# Tuning an antibody Fv against a bacterial short chain dehydrogenase

Our target was a bacterial short chain dehydrogenase.

Target sequence: MNRTVLITGAGTGFGREIALRLAARQWTVIAGVEIPSQIFQLEHEAEQRGVVVQVEKLDVTDAADRARFSMLDVDVLLADFSHLRQFRVIL

Starting antibody Fv: VH: QVQLQESGPGLVKPSQTLSLTCTVSGGSLISRGYQWSWIRQPPGKGLEWIGVILYDGETNYSPSLKSRVSISWDTSKNQFSLKLSSVTPADTAVYYCARGLLRRNTYAIDYWGQGTMVTVSS VL: QSALTQPPSVSGTPGQSVTISCAGANNKIFPFMKVSWYQQLPGTAPKLMIYKDDKRPSGIPDRFSGSKSGNTASLTISGLQAEDEADYYCASLLNQTTYVFGTGTKLTVL

Modelled complex:
Amino acid sequence: MNRTVLITGAGTGFGREIALRLAARQWTVIAGVEIPSQIFQLEHEAEQRGVVVQVEKLDVTDAADRARFSMLDVDVLLADFSHLRQFRVIL
Amino acid sequence: QVQLQESGPGLVKPSQTLSLTCTVSGGSLISRGYQWSWIRQPPGKGLEWIGVILYDGETNYSPSLKSRVSISWDTSKNQFSLKLSSVTPADTAVYYCARGLLRRNTYAIDYWGQGTMVTVSS
Amino acid sequence: QSALTQPPSVSGTPGQSVTISCAGANNKIFPFMKVSWYQQLPGTAPKLMIYKDDKRPSGIPDRFSGSKSGNTASLTISGLQAEDEADYYCASLLNQTTYVFGTGTKLTVL
Repeated sequence: MNRTVLITGAGTGFGREIALRLAARQWTVIAGVEIPSQIFQLEHEAEQRGVVVQVEKLDVTDAADRARFSMLDVDVLLADFSHLRQFRVIL
Repeated sequence: QVQLQESGPGLVKPSQTLSLTCTVSGGSLISRGYQWSWIRQPPGKGLEWIGVILYDGETNYSPSLKSRVSISWDTSKNQFSLKLSSVTPADTAVYYCARGLLRRNTYAIDYWGQGTMVTVSS
Repeated sequence: QSALTQPPSVSGTPGQSVTISCAGANNKIFPFMKVSWYQQLPGTAPKLMIYKDDKRPSGIPDRFSGSKSGNTASLTISGLQAEDEADYYCASLLNQTTYVFGTGTKLTVL
């Protein structure tokens, strides 16, 4: 069964690695990155690993960015990358 | 330039196994970043993705066909093949082999064979 | 049921613009998925026209353009020509392992 996840702060560090690894485990991954240049960087890394990650600009402090995700419904939201939980996301 | 050519019987009896081979020229099956697909199209109907074999030999199949489909390859002949078991007249279609490209984190099918018609009839 | 729904047919006259829509069944996730478009001329194999929502492969005229907004992807053909008469399919990954084609749209050039 394929699961869906939104990961905020996925442009660097632990968030980026979790996004790539969940995609490798056949999750549908939506990765929010804070800086536009991180979109290309994460997409390139996903390509190198042979996985697809749906990368979007998401600065959680920016109201316009949050509004673009208002209808998104995923199984899990990862904001601090310490836990996986199933819940609905309304940003 | 990559070219793909389907081959196999055009007529298959119900309950038998449909078997097709795609011969690839102008490129290698094992090139990283490429995926090798089968797609079918019943007469007068739309395209249906069947499945894929990846550069490392892993396969993924359409959930609706997974119990009956097998995709394999022979890298020494640069060929990949489709087997679809227990066919019925509903499996009558033009069958395409194709190359998929994973590029910039998206998947698209950039080269298609010409297609081969397979009729399932007694 | 297909996960991607297209109108069965659209029509236009030479020189006009036409738009073909592609709507995802799962409106909660589809806005974030990337869409490709394929042209199938009568009696031929499909040809990739657009990928990643709005990118054209080399050799595809710029009168073919793609866009995506909300739960709808669109292919727009401007400057319609007789040779554009074909079937058009959108397609997308449903997940990491499954690709799906839309229901298809027949374009008639009057």

Every structure and outcome here was predicted by a model, and none was checked by experiment.

## CDR-L1 and CDR-H1

We began with VL p.Met33Phe, numbering sequentially along each chain, and it was likely neutral for binding relative to the starting design. Methionine lay against the target's strand residues Thr28 and Gln54, and phenylalanine did the same. VL Gln96 added a backbone hydrogen bond to Thr28, with no evident benefit. Either hydrophobic side chain seemed to cover this patch, and the starting design remained the parent, our best so far.

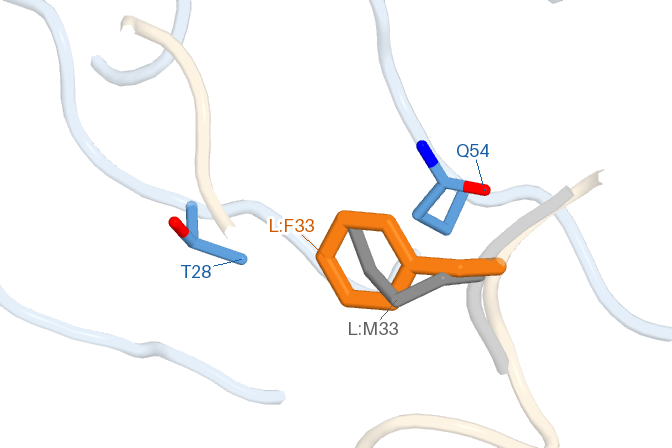
VL p.Met33Phe beside Thr28 and Gln54, with the old side chain gray, the new one orange and target residues blue. In every panel, a dashed line is a polar contact in that particular model; a bond that most other predictions lack is treated as absent in the text.

The mutant VH p.Gly33Leu was predicted to outperform the parent. Glycine had made no lasting contact, whereas leucine just reached the target's helical Glu47. Meanwhile, VL Asn95 lost its hydrogen bond to the target's Asn2. So light a touch hardly explained the gain, though replacing glycine may also have steadied CDR-H1. This mutant became the parent.

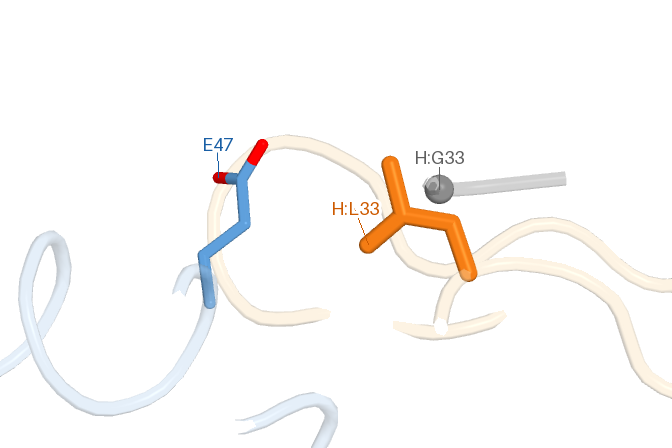
VH p.Gly33Leu near the target's Glu47.

## Across the light-chain loops

Swap in VL p.Thr97Gln, and we got a weaker predicted binder. Both residues hydrogen-bonded to the target's Gln26 from CDR-L3. VL Asn95 gained contact with Asn2, but VL Leu94 lost a backbone hydrogen bond to the target's Thr28. Perhaps the longer, more flexible glutamine kept its partner only by shifting the loop. Threonine stayed.

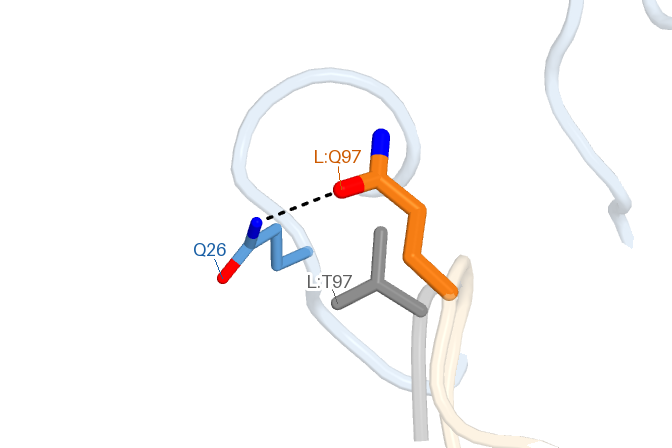
VL p.Thr97Gln beside the target's Gln26.

The complex bearing VL p.Lys52Arg was likely looser than the parent's. Arginine preserved this CDR-L2 position's salt bridge to the target's Glu43, and VH Leu33, VH Leu102 and VL Asn95 even gained packing. Those contacts didn't explain the decline, but keeping the charge was evidently not enough, and lysine stayed.

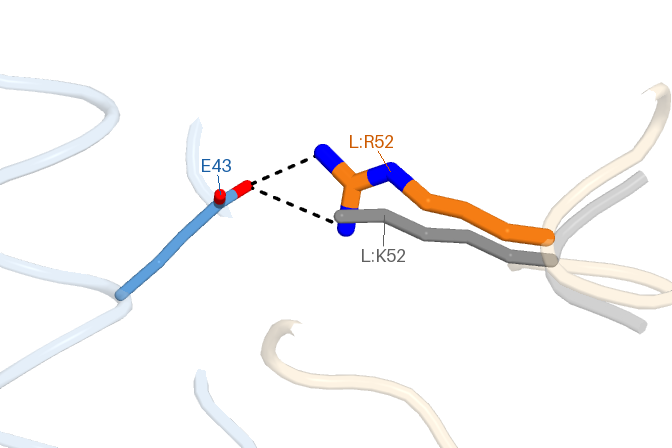
VL p.Lys52Arg with the target's Glu43.

Basically, VL p.Thr98Ser left predicted binding where it was. Neither residue held a contact with the target, so removing a methyl group from this part of CDR-L3 presumably had little to disturb. The parent was unchanged.

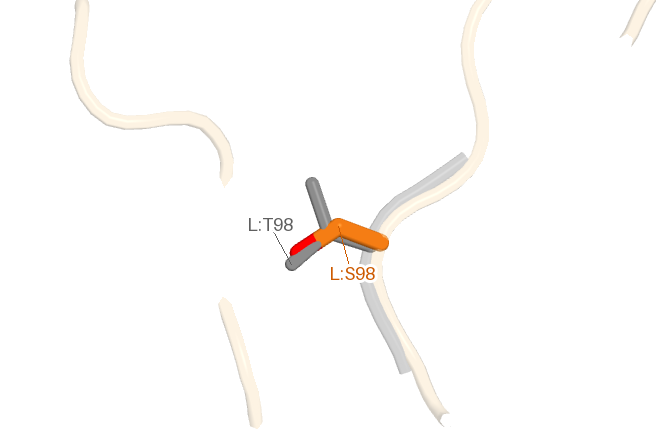
VL p.Thr98Ser, with no target residue close enough to show.

We then evaluated VL p.Ile29Met, which was expected to bind more weakly than the parent. In CDR-L1, isoleucine rested on the target's strand residues Thr4 and Ile30. Methionine kept only Ile30, and nearby VL Met33 came away from Thr28 and Gln54. The stiffer, branched isoleucine may have helped seat the loop on the strands, and it was retained.

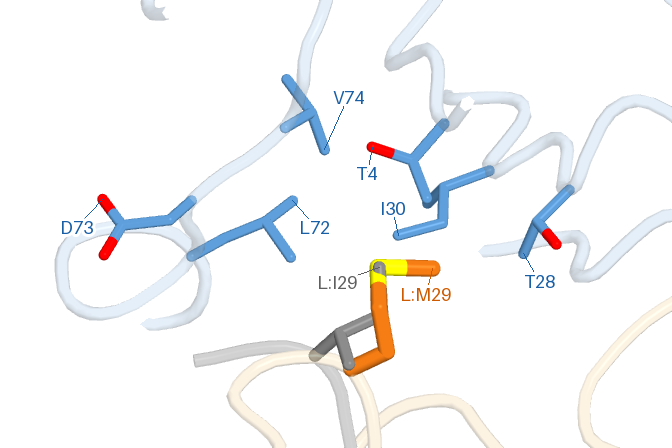
VL p.Ile29Met among the target's Thr4, Thr28, Ile30 and Leu72.

## The heavy chain around the target's Glu47 and Gly50

Relative to the parent, VH p.Gln35Arg was likely beneficial for binding. Glutamine had no regular partner on the target, while arginine reached from CDR-H1 to hydrogen-bond with the backbone of Gly50. VL Asn95 also picked up contact with Asn2. A loop's exposed carbonyl is a natural partner for a long hydrogen-bond donor, which plausibly explained the gain. We carried Arg35 forward alongside Leu33.

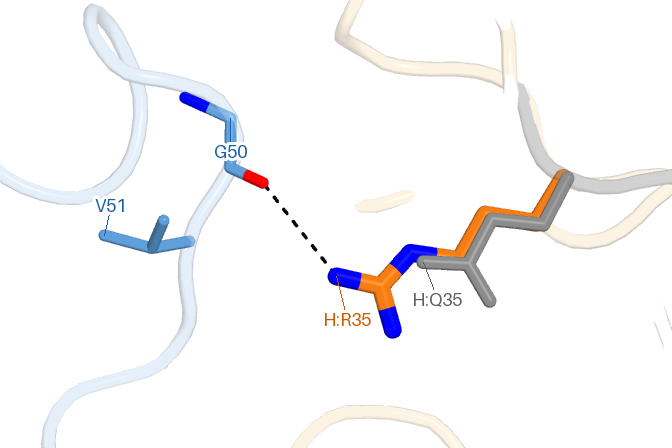
VH p.Gln35Arg near the target's Gly50 and Val51.

In the predictions, VH p.Arg103Lys matched this new parent. Both side chains merely grazed the target's Glu47 from CDR-H3. Despite the opposite charges, neither formed a salt bridge, so the shape of the positive group probably mattered little. Arginine stayed.

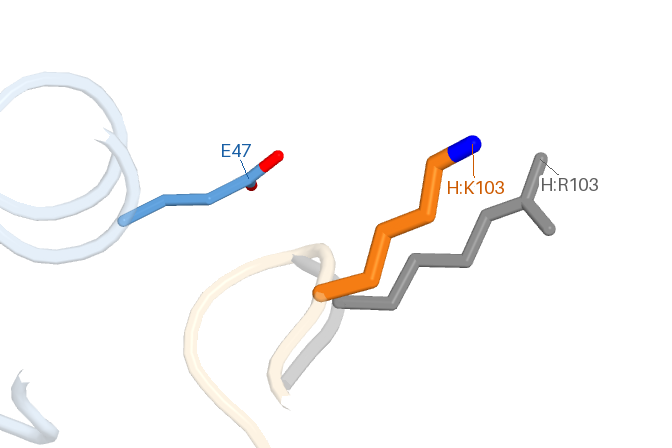
VH p.Arg103Lys near the target's Glu47.

With VH p.Arg32Ile swapped in, modelled binding was much like the parent's. Arginine had skimmed the target's Gln48, Arg49 and Gly50, where a helix ends. Isoleucine sat more snugly on Arg49 and Gly50 and removed a positive charge near the target's own, yet neither change paid off. This looked like a tolerant edge, and the substitution was set aside.

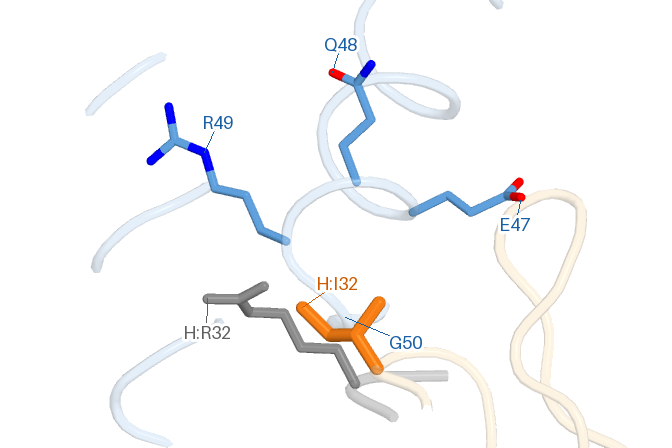
VH p.Arg32Ile beside the target's Glu47, Gln48, Arg49 and Gly50.

The complex bearing VH p.Asn105Gly was likely tighter than the parent's. Asparagine had leaned on the target's Glu43 and hydrogen-bonded to the backbone of Val53. Glycine gave that up for faint contacts with Glu43, Glu47, Val52, Val53 and Gln54. Why would losing a hydrogen bond help? Possibly the extra room and backbone freedom let CDR-H3 settle against the target. This mutant became the parent.

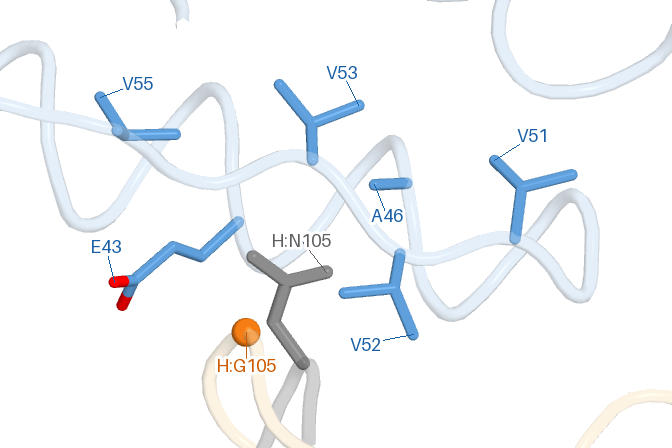
VH p.Asn105Gly near the target's Glu43, Ala46, Val52 and Val53.

At the same position, VH p.Gly105Ile pushed predicted binding sharply downward. Isoleucine kept none of glycine's light contacts. Farther away, VL Lys28 lost its backbone-to-backbone hydrogen bond with the target's Asp73, and VL Thr97 lost its bond to Gln26. A bulky, branched residue may have forced the whole Fv to shift. That would fit a cramped site that preferred glycine, accommodated asparagine and resisted isoleucine. Glycine stayed.

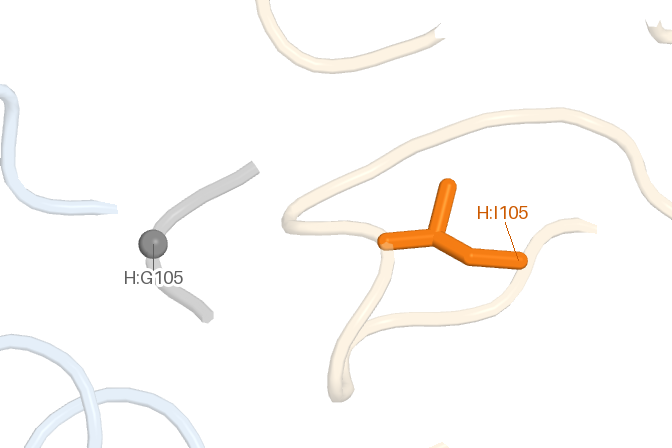
VH p.Gly105Ile, with the old binder laid onto the new pose and no target residue close enough to show.

## CDR-L3, CDR-L1 and CDR-H3

We evaluated VL p.Leu94Tyr, and it was expected to bind about as strongly as the parent. Leucine only brushed the target's Thr28 from CDR-L3. Tyrosine instead lay against Asn2 and made a backbone hydrogen bond to it. Contacts so near the end of the target chain may have been too mobile to count for much, and we kept leucine.

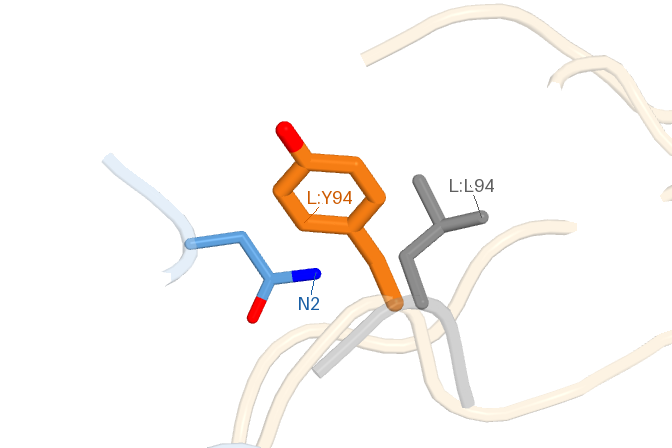
VL p.Leu94Tyr beside the target's Asn2.

Relative to the same parent, VL p.Leu94Met was likely neutral for binding. Methionine traded leucine's glancing contact with Thr28 for equally faint ones with Asn2 and Thr28. With branched, aromatic and flexible side chains faring alike, this position seemed to contribute little through its side chain. Leucine again stayed.

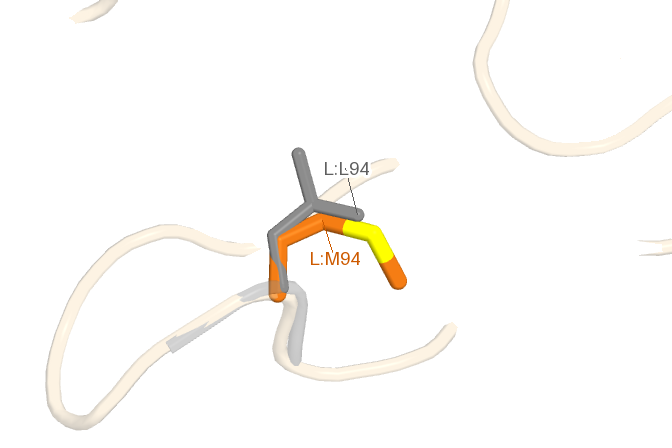
VL p.Leu94Met, with no target residue near enough to draw.

The mutant VL p.Phe32Ser was predicted to underperform the parent. In CDR-L1, phenylalanine spanned the target's Ile30, Glu56, Phe69 and Leu72, a mostly hydrophobic patch. Serine kept Ile30 and hydrogen-bonded to Glu56, but no longer reached Phe69 or Leu72, and VL Thr97 lost its bond to Gln26. The new polar contact apparently could not replace the surface buried by the ring, so phenylalanine stayed.

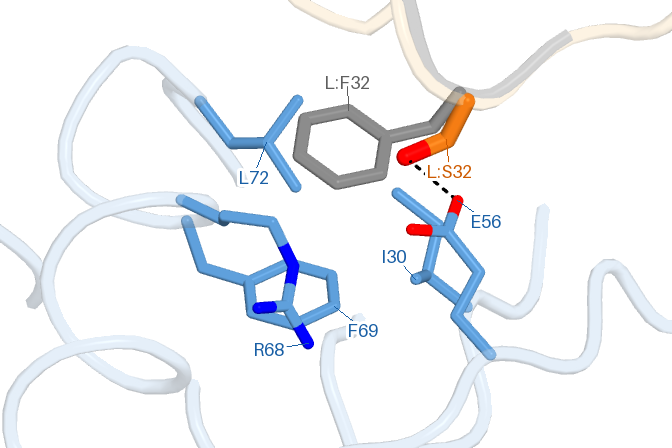
VL p.Phe32Ser among the target's Ile30, Glu56, Phe69 and Leu72.

Swap in VH p.Leu102Tyr, and the model gave us a weaker binder. Leucine nestled against the target's Gly50, Val51 and Val52 from CDR-H3. Tyrosine kept both valines, exchanged Gly50 for Glu47 and hydrogen-bonded to Val51's backbone, while VH Arg103 gained packing on Glu47. But VH Arg32 left Arg49, VH Arg35 lost its bond to Gly50, and VH Glu58 lost its bond to Gln26. The larger ring probably gained its contacts at its neighbors' expense, and leucine stayed.

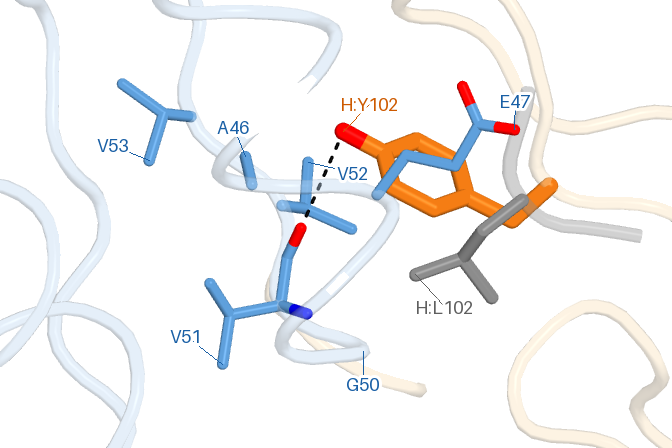
VH p.Leu102Tyr beside the target's Glu47, Gly50, Val51 and Val52.

## What this target wanted

The best design overall carried VH p.Gly33Leu/p.Gln35Arg/p.Asn105Gly with VL unchanged. Its predicted binding was far better than the starting design's, and its interface was modelled with confidence.

Final sequence: VH: QVQLQESGPGLVKPSQTLSLTCTVSGGSLISRLYRWSWIRQPPGKGLEWIGVILYDGETNYSPSLKSRVSISWDTSKNQFSLKLSSVTPADTAVYYCARGLLRRGTYAIDYWGQGTMVTVSS VL: QSALTQPPSVSGTPGQSVTISCAGANNKIFPFMKVSWYQQLPGTAPKLMIYKDDKRPSGIPDRFSGSKSGNTASLTISGLQAEDEADYYCASLLNQTTYVFGTGTKLTVL

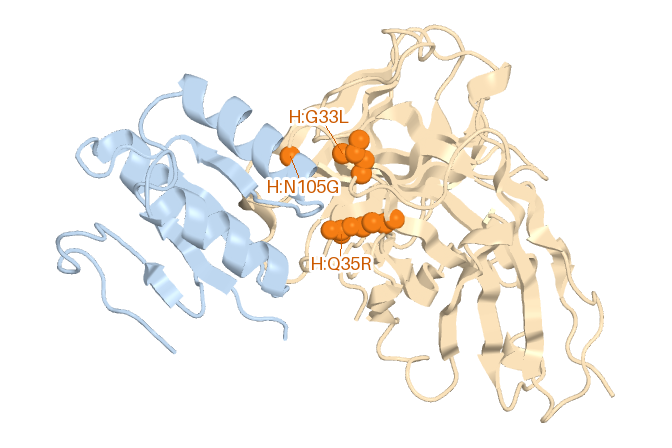
The final complex, with the target pale blue, the binder pale orange and side chains differing from the start as orange spheres.

So what did the predictions favor? In VL, they favored an aromatic ring at 32 over the target's Ile30, Phe69 and Leu72, a branched hydrophobe at 29, lysine at 52 against Glu43, and a short hydrogen-bonding residue at 97 against Gln26. VL Lys34, salt-bridged to Glu56, and VL Gln96, bonded to the backbone of Trp27 and Val52, also carried the interface but were never varied.

In VH, they favored leucine at 33 by the target's Glu47, arginine at 35 reaching the Gly50 backbone, leucine at 102 on the valine-rich loop, and glycine at 105. VL 33, 94 and 98 and VH 32 and 103 tolerated what was tried.

The predictions argued against bulk at VH 105 above all, and against a larger ring at VH 102, a small polar residue at VL 32, and longer side chains at VL 29, 52 and 97. An added hydrogen bond was no guarantee of better predicted binding, especially when neighboring contacts were lost.